The binder covers a mostly helical, largely hydrophobic surface of a DinB-like domain-containing protein from an unclassified Blastococcus.

Target sequence: MSSADLHRRIAPDANPIGWLAWHLLRVQDDHVAEVAGREQVWTAAGWAERFGLPFGPEETGYGFDAEQVAATRIPSPELLTGYAGAVHAQSAEFLRGITDADLDRVVDDRWDPPVTLWVRLVSVIGDDFQHLGQIGYLRGLLP

Starting binder, a 63-residue minibinder: MRRALELAFELPAAITQYLLIVDPGDESDESIEARRNLAEAIDRVIENPEGYRLLMSVLRRLQ

The binder's first helix runs from target L103 and W118, past I125 and F129, to T81 and R139, and its third helix lies against W118, I125 and F129. All structures and outcomes here are computational predictions, so designs are judged on computed interfaces rather than measured affinities. Each design makes replacements in the incumbent, the best binder so far, and is compared with it.

## Design 1: position 5

L5→Q is strongly disfavored by the calculation. Binder L5, in the first helix, sits against target L103, W118 and L121. Glutamine leaves all three and touches L95 instead, while binder R2 loses its backbone hydrogen bond to target D100. A polar amide is probably a poor partner for this greasy patch.

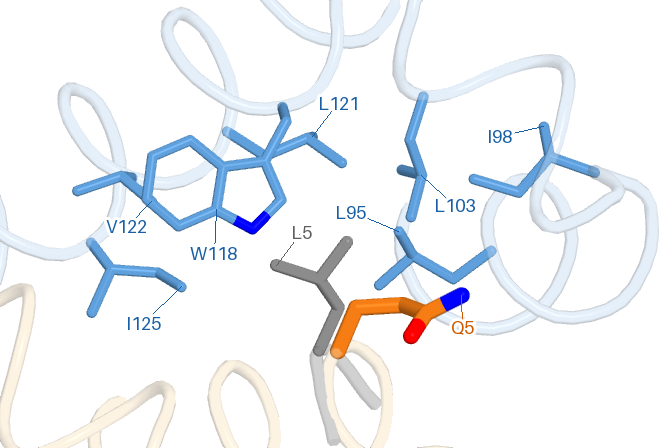
L5→Q near target L103, W118 and L121, with the old side chain gray, the new one orange and target residues blue. Only one of the repeated predictions is pictured each time, with dashes for its possible hydrogen bonds; the description keeps to bonds found in a majority of the models.

## Design 2: position 11

With L11→Y, the design ranks lower. Tyrosine touches target F129, as leucine does, but binder I15 loses that ring and binder P12 loses target D128. The bulkier side chain may disturb how its neighbors settle.

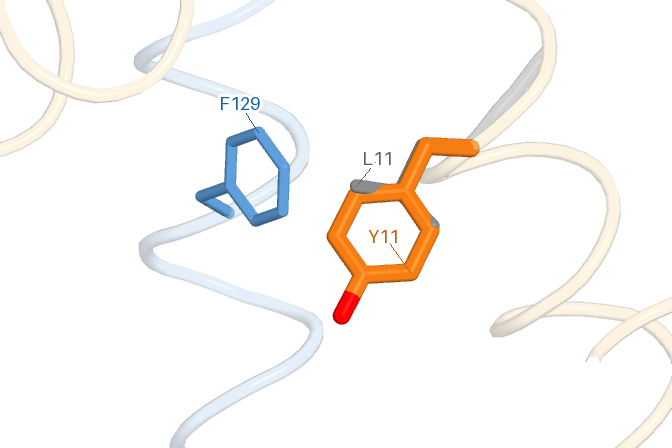
L11→Y beside target F129.

## Design 3: positions 5 and 55

The pair L5→M/L55→R is predicted to impair binding. Methionine keeps target W118 and L121 but not L103. In the third helix, arginine gives up leucine's contact with target F129, and binder V58 comes away from target I125. Both replacements shed hydrophobic contacts, so this design alone cannot assign the cost.

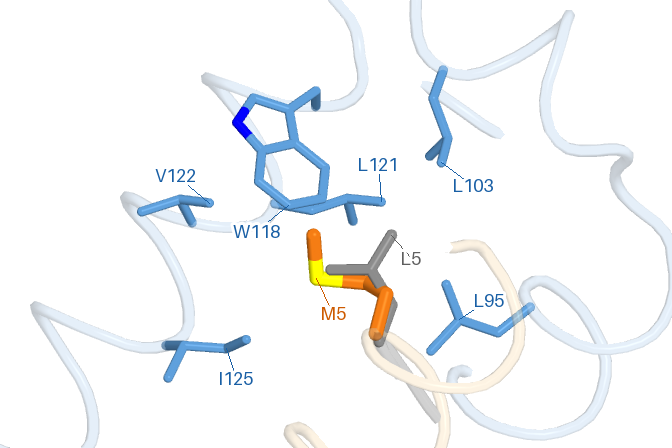
L5→M near target L103, W118 and L121.

## Design 4: positions 15 and 18

The calculation disfavors I15→W/Y18→W. Binder W15 retains isoleucine's partners, target F129 and L132, and adds G133. Position 18, which only grazes target R139 as tyrosine, now hydrogen-bonds to it through the backbone. Binder P12 loses F129, so crowding is possible, but the contacts do not clearly explain the result.

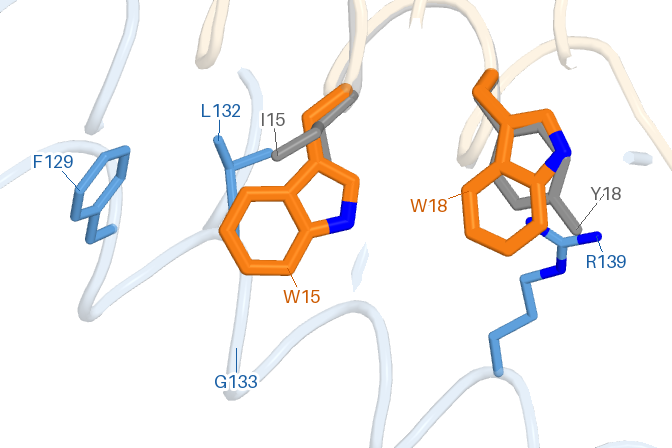
I15→W/Y18→W with target F129, L132, G133 and R139.

## Design 5: position 5

On its own, L5→M ranks about level with the incumbent, which stays. Methionine again holds target W118 and L121 without L103, and a flexible hydrophobic chain seems an adequate substitute for leucine. This points to L55→R as the likely liability in design 3, where it puts a charge in place of a leucine that meets target F129.

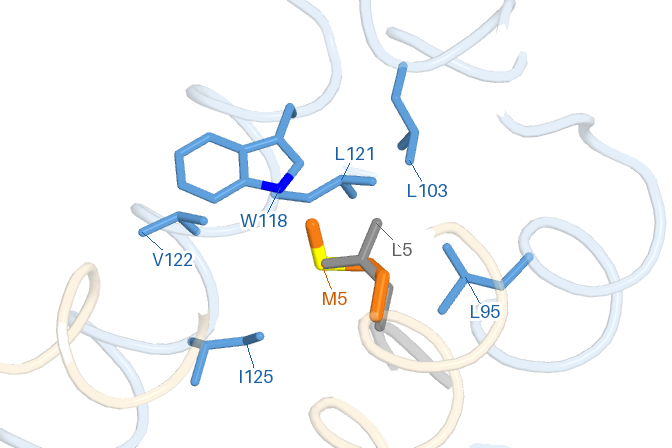
L5→M with target L103, W118 and L121.

## Design 6: positions 20 and 54

L20→V/L54→A ranks far lower. At the end of the first helix, valine keeps leucine's contacts with target L80 and T81 and adds P77. In the third helix, alanine no longer reaches target W118. Uncovering that large ring is a plausible cost, although neither shortening is tested alone.

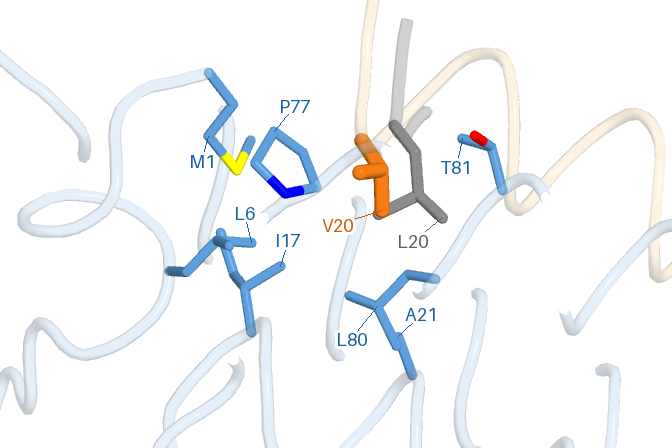
L20→V near target P77, L80 and T81.

## Design 7: position 12

P12→A is predicted to improve binding and is carried forward in the new incumbent. Alanine touches the same target residues as proline, D128 and F129, while binder A8 gains target I125 and binder L20 gains target A21.

Proline lacks the backbone NH that a regular helix needs for hydrogen bonding. Alanine restores it while remaining small, which may let the first helix lie more evenly along the target.

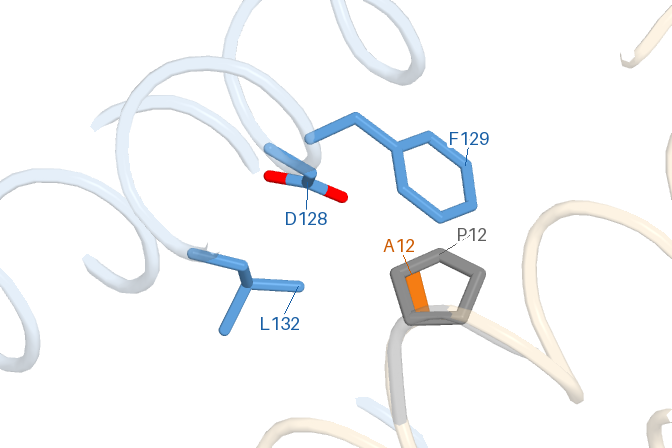
P12→A beside target D128, F129 and L132.

## Design 8: position 10

E10→T leaves the ranking essentially unchanged and is not kept. The incumbent's glutamate rests against target H88, whereas the shorter threonine only brushes it. Binder R2 and L5 pick up target L95. A negative charge at position 10 appears dispensable.

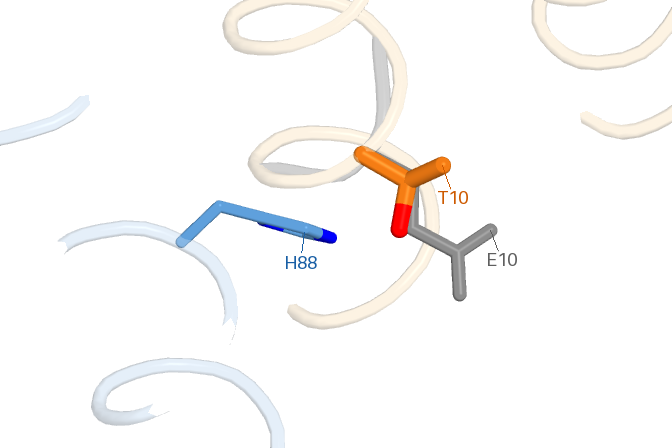
E10→T beside target H88.

## Design 9: position 10

E10→I is disfavored by the calculation. Isoleucine finds no lasting partner in place of target H88, and binder E6 loses target L95. Threonine also branches close to the backbone and is tolerated, so the difference may be polarity: a hydrophobic side chain gains little if it is not buried.

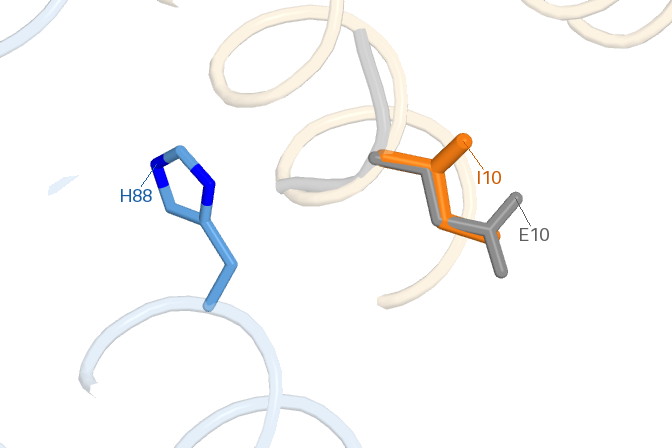
E10→I beside target H88.

## Design 10: positions 17 and 18

Predicted binding weakens with Q17→K/Y18→D. Binder Q17 hydrogen-bonds to the backbone of target T81, but lysine makes no stable contact. Aspartate keeps the backbone hydrogen bond from position 18 to target R139, so placing an acid near that arginine adds no new contact. The lost glutamine bond may contribute, but the two effects cannot be separated.

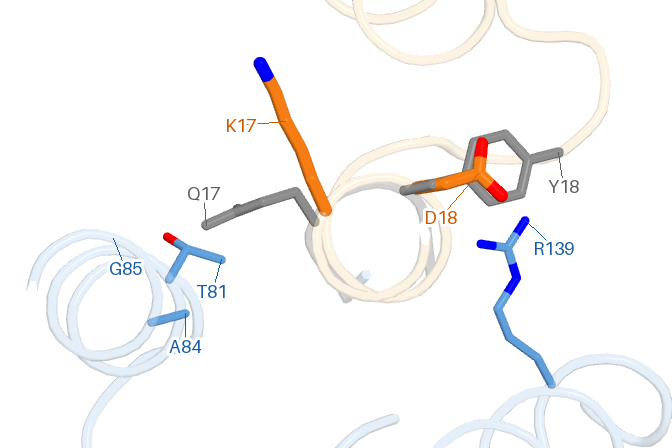
Q17→K/Y18→D with target T81, A84, G85 and R139.

## Design 11: positions 13 and 61

A13→H/R61→S is favored by the calculation, and both replacements join A12 in the incumbent. Binder A13 touches only target H88, while histidine spans both H88 and A84. Near the end of the third helix, serine drops arginine's faint contact with target V122. A ring may usefully fill the space over the small target A84, though the gain belongs to the pair.

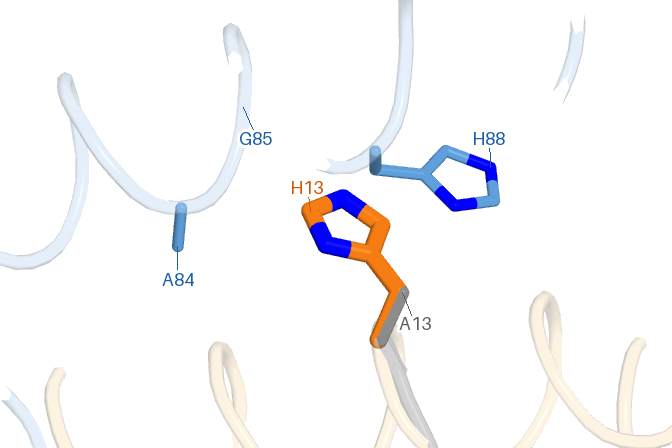
A13→H near target A84, G85 and H88.

## Design 12: positions 1 and 16

The design with M1→V/T16→I ranks lower. At the binder's N-terminus, valine keeps target W118 and adds L103. Binder T16 lightly touches target L24, A84 and L132, whereas isoleucine presses against A21, L24, L25 and L132. The contacts do not explain the decline, a reminder that touching more residues need not mean fitting better.

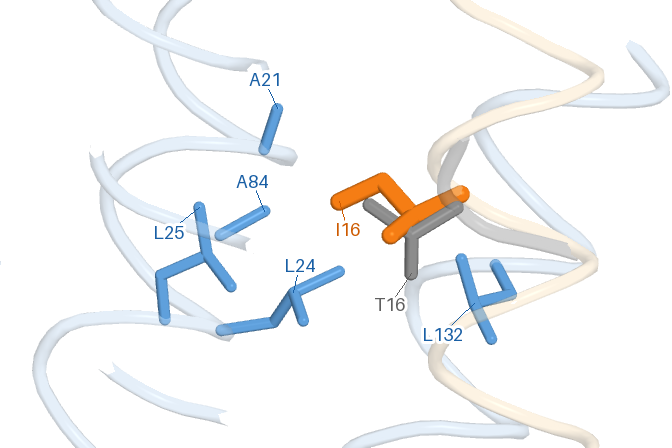
T16→I among target A21, L24, L25, A84 and L132.

## Design 13: positions 13 and 15

H13→F/I15→T makes no appreciable difference to predicted binding, so the incumbent stands. Phenylalanine covers target A84 and H88, like histidine, and adds G85. Threonine keeps target L132 but loses F129, and the hydrogen bond from binder Q17 to target T81 disappears. Either both replacements are tolerated or a gain offsets a loss.

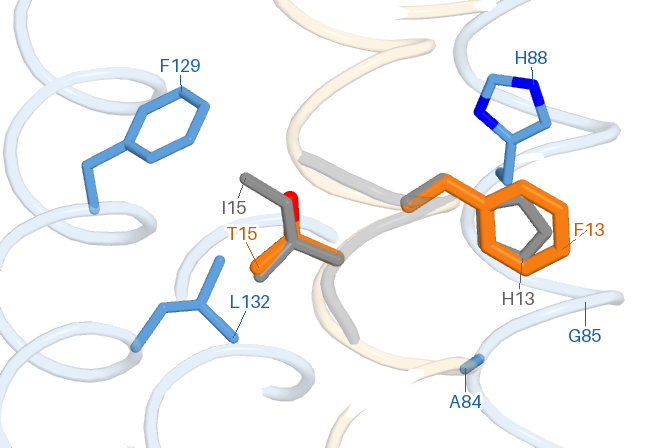
H13→F/I15→T with target A84, G85, H88, F129 and L132.

## Design 14: position 19

The calculation is indifferent to L19→V, and leucine stays. Valine gives up target L132 and G136 but retains I135 and R139, including the backbone hydrogen bond to R139. Binder A12 regains target D128. Leucine's extra reach seems unnecessary here, perhaps because the backbone bond survives a shorter side chain.

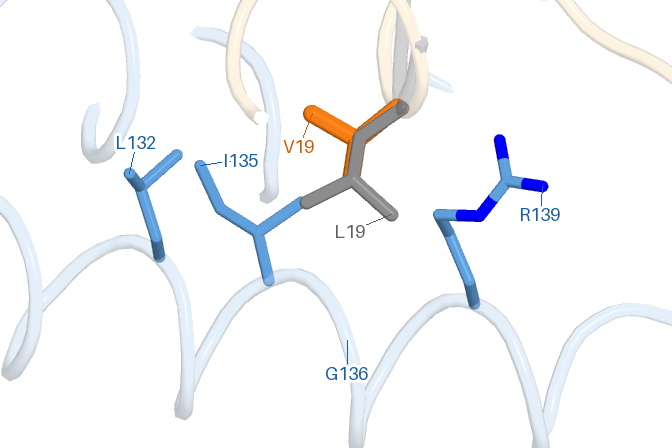
L19→V near target L132, I135, G136 and R139.

## Design 15: positions 5 and 58

L5→V/V58→Y is predicted to impair binding severely. Binder V5 keeps target W118 and L121 but trades L103 for L95. Binder Y58 leaves target I125 for V122 and G126 and hydrogen-bonds to Q130. Meanwhile, binder L55 and L62 both lose target F129, and L62 also loses Q130. The large tyrosine may be displacing the third helix, though valine at position 5 could share the cost.

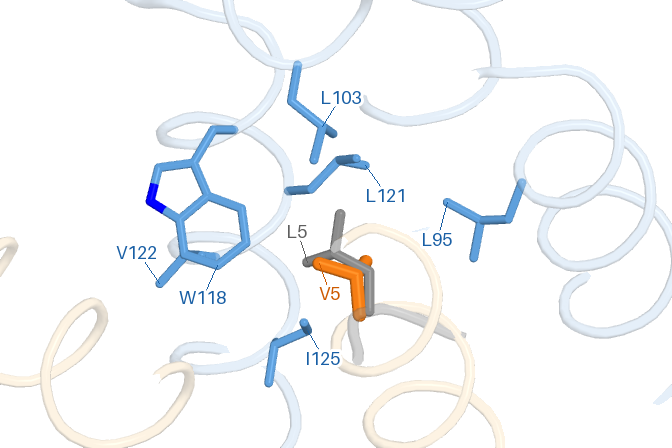
L5→V near target L95, L103, W118 and L121.

## Design 16: position 59

L59→W ranks below the incumbent. Binder L59 has only a marginal contact with target F129, and tryptophan forms no persistent contact at all. Binder L62 also loses F129, suggesting that the added bulk unsettles nearby packing in the third helix.

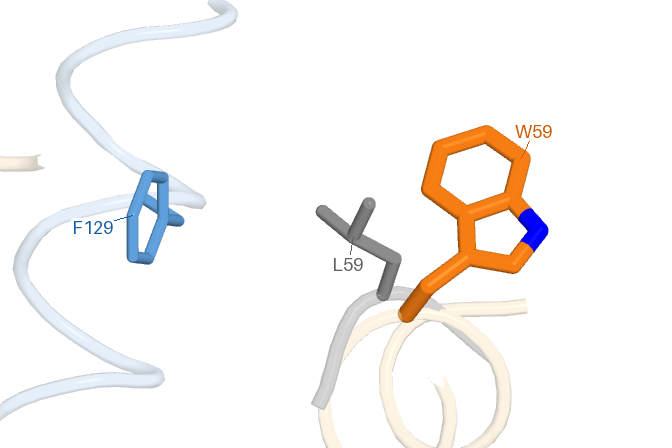
L59→W near target F129.

## Design 17: positions 11 and 15

The calculation strongly disfavors L11→D/I15→V. Both original side chains lie against target F129. Aspartate scarcely reaches it, and valine retains only target L132. Since position 15 also loses F129 in design 13 without a net penalty, the charged aspartate is the likelier cause, though weakening both contacts together may matter.

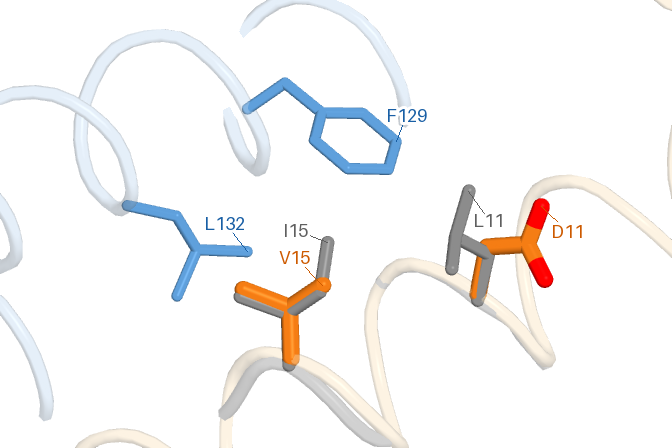
L11→D/I15→V beside target F129 and L132.

## Design 18: positions 5 and 23

L5→Y/D23→N ranks lower. Tyrosine keeps target L103 and L121 but loses W118, as does binder L54. Binder R2 exchanges its hydrogen bonds to the backbone of target L95 and I98 for one to R96. In the loop after the first helix, asparagine preserves aspartate's bond to the backbone of target M1. That makes the bulky tyrosine the more probable source of the decline.

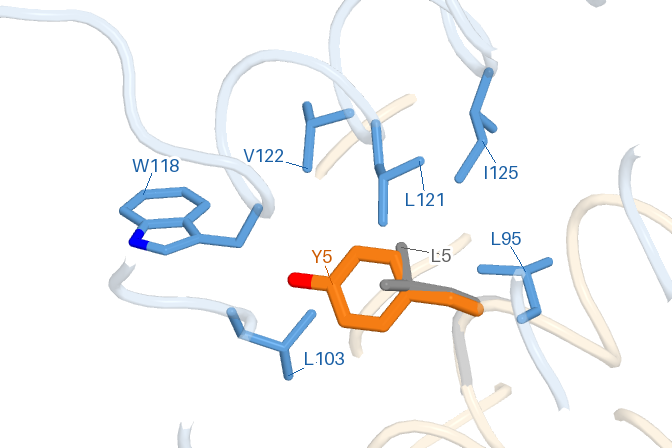
L5→Y near target L103, W118 and L121.

## Design 19: position 2

R2→Y is predicted to impair binding. The arginine side chain hydrogen-bonds to the backbone of target L95 and I98, where a helix gives way to a loop. Tyrosine rests on I98 and T99 and keeps the backbone bond to target D100, but loses both side-chain bonds. Binder E10 also loses target H88. Arginine probably suits this spot because it can donate hydrogen bonds to several exposed carbonyls at once.

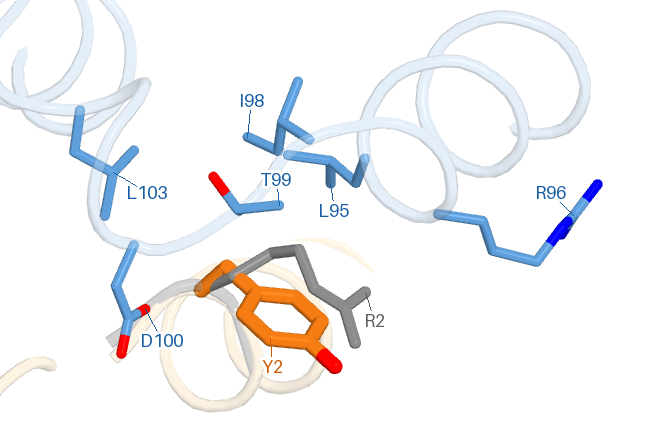
R2→Y near target L95, I98, T99 and D100.

## The best design and what the target wants

The best design overall is design 11, carrying P12→A/A13→H/R61→S. It ranks far above the starting binder, and its modelled interface is confident.

Final sequence: MRRALELAFELAHAITQYLLIVDPGDESDESIEARRNLAEAIDRVIENPEGYRLLMSVLRSLQ

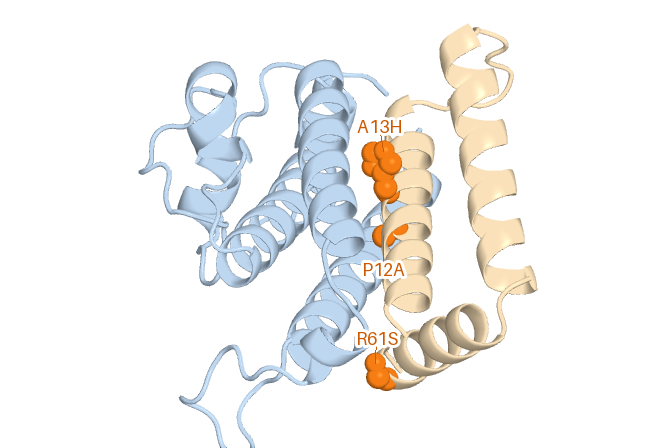
The final complex, with the target pale blue, the binder pale orange and side chains that differ from the start as orange spheres.

The predictions favor medium-sized hydrophobic side chains over the target's two aromatic patches. Around target W118, this means leucine or methionine at binder position 5 and probably leucine at 54. Around target I125 and F129, it means keeping binder L11 and, on evidence from paired replacements, L55 and V58. Binder F9 and L62 also lie on this surface but are never varied.

Along the first helix, the calculation prefers alanine to proline at position 12, and arginine to tyrosine at 2, facing the target's backbone. Histidine at 13, over target A84 and H88, is favored together with serine at 61. Position 10 accepts polar glutamate or threonine, and 19 accepts leucine or valine. Binder Q17 is a reasonable residue to retain beside target T81.

The predictions argue against glutamine at position 5, isoleucine at 10 and, less directly, charges at 11 and 55. They also discourage large aromatics at 5, 11, 15, 58 and 59, although only 11 and 59 are tested singly. On this surface, added bulk often comes with the loss of a neighbor's contact.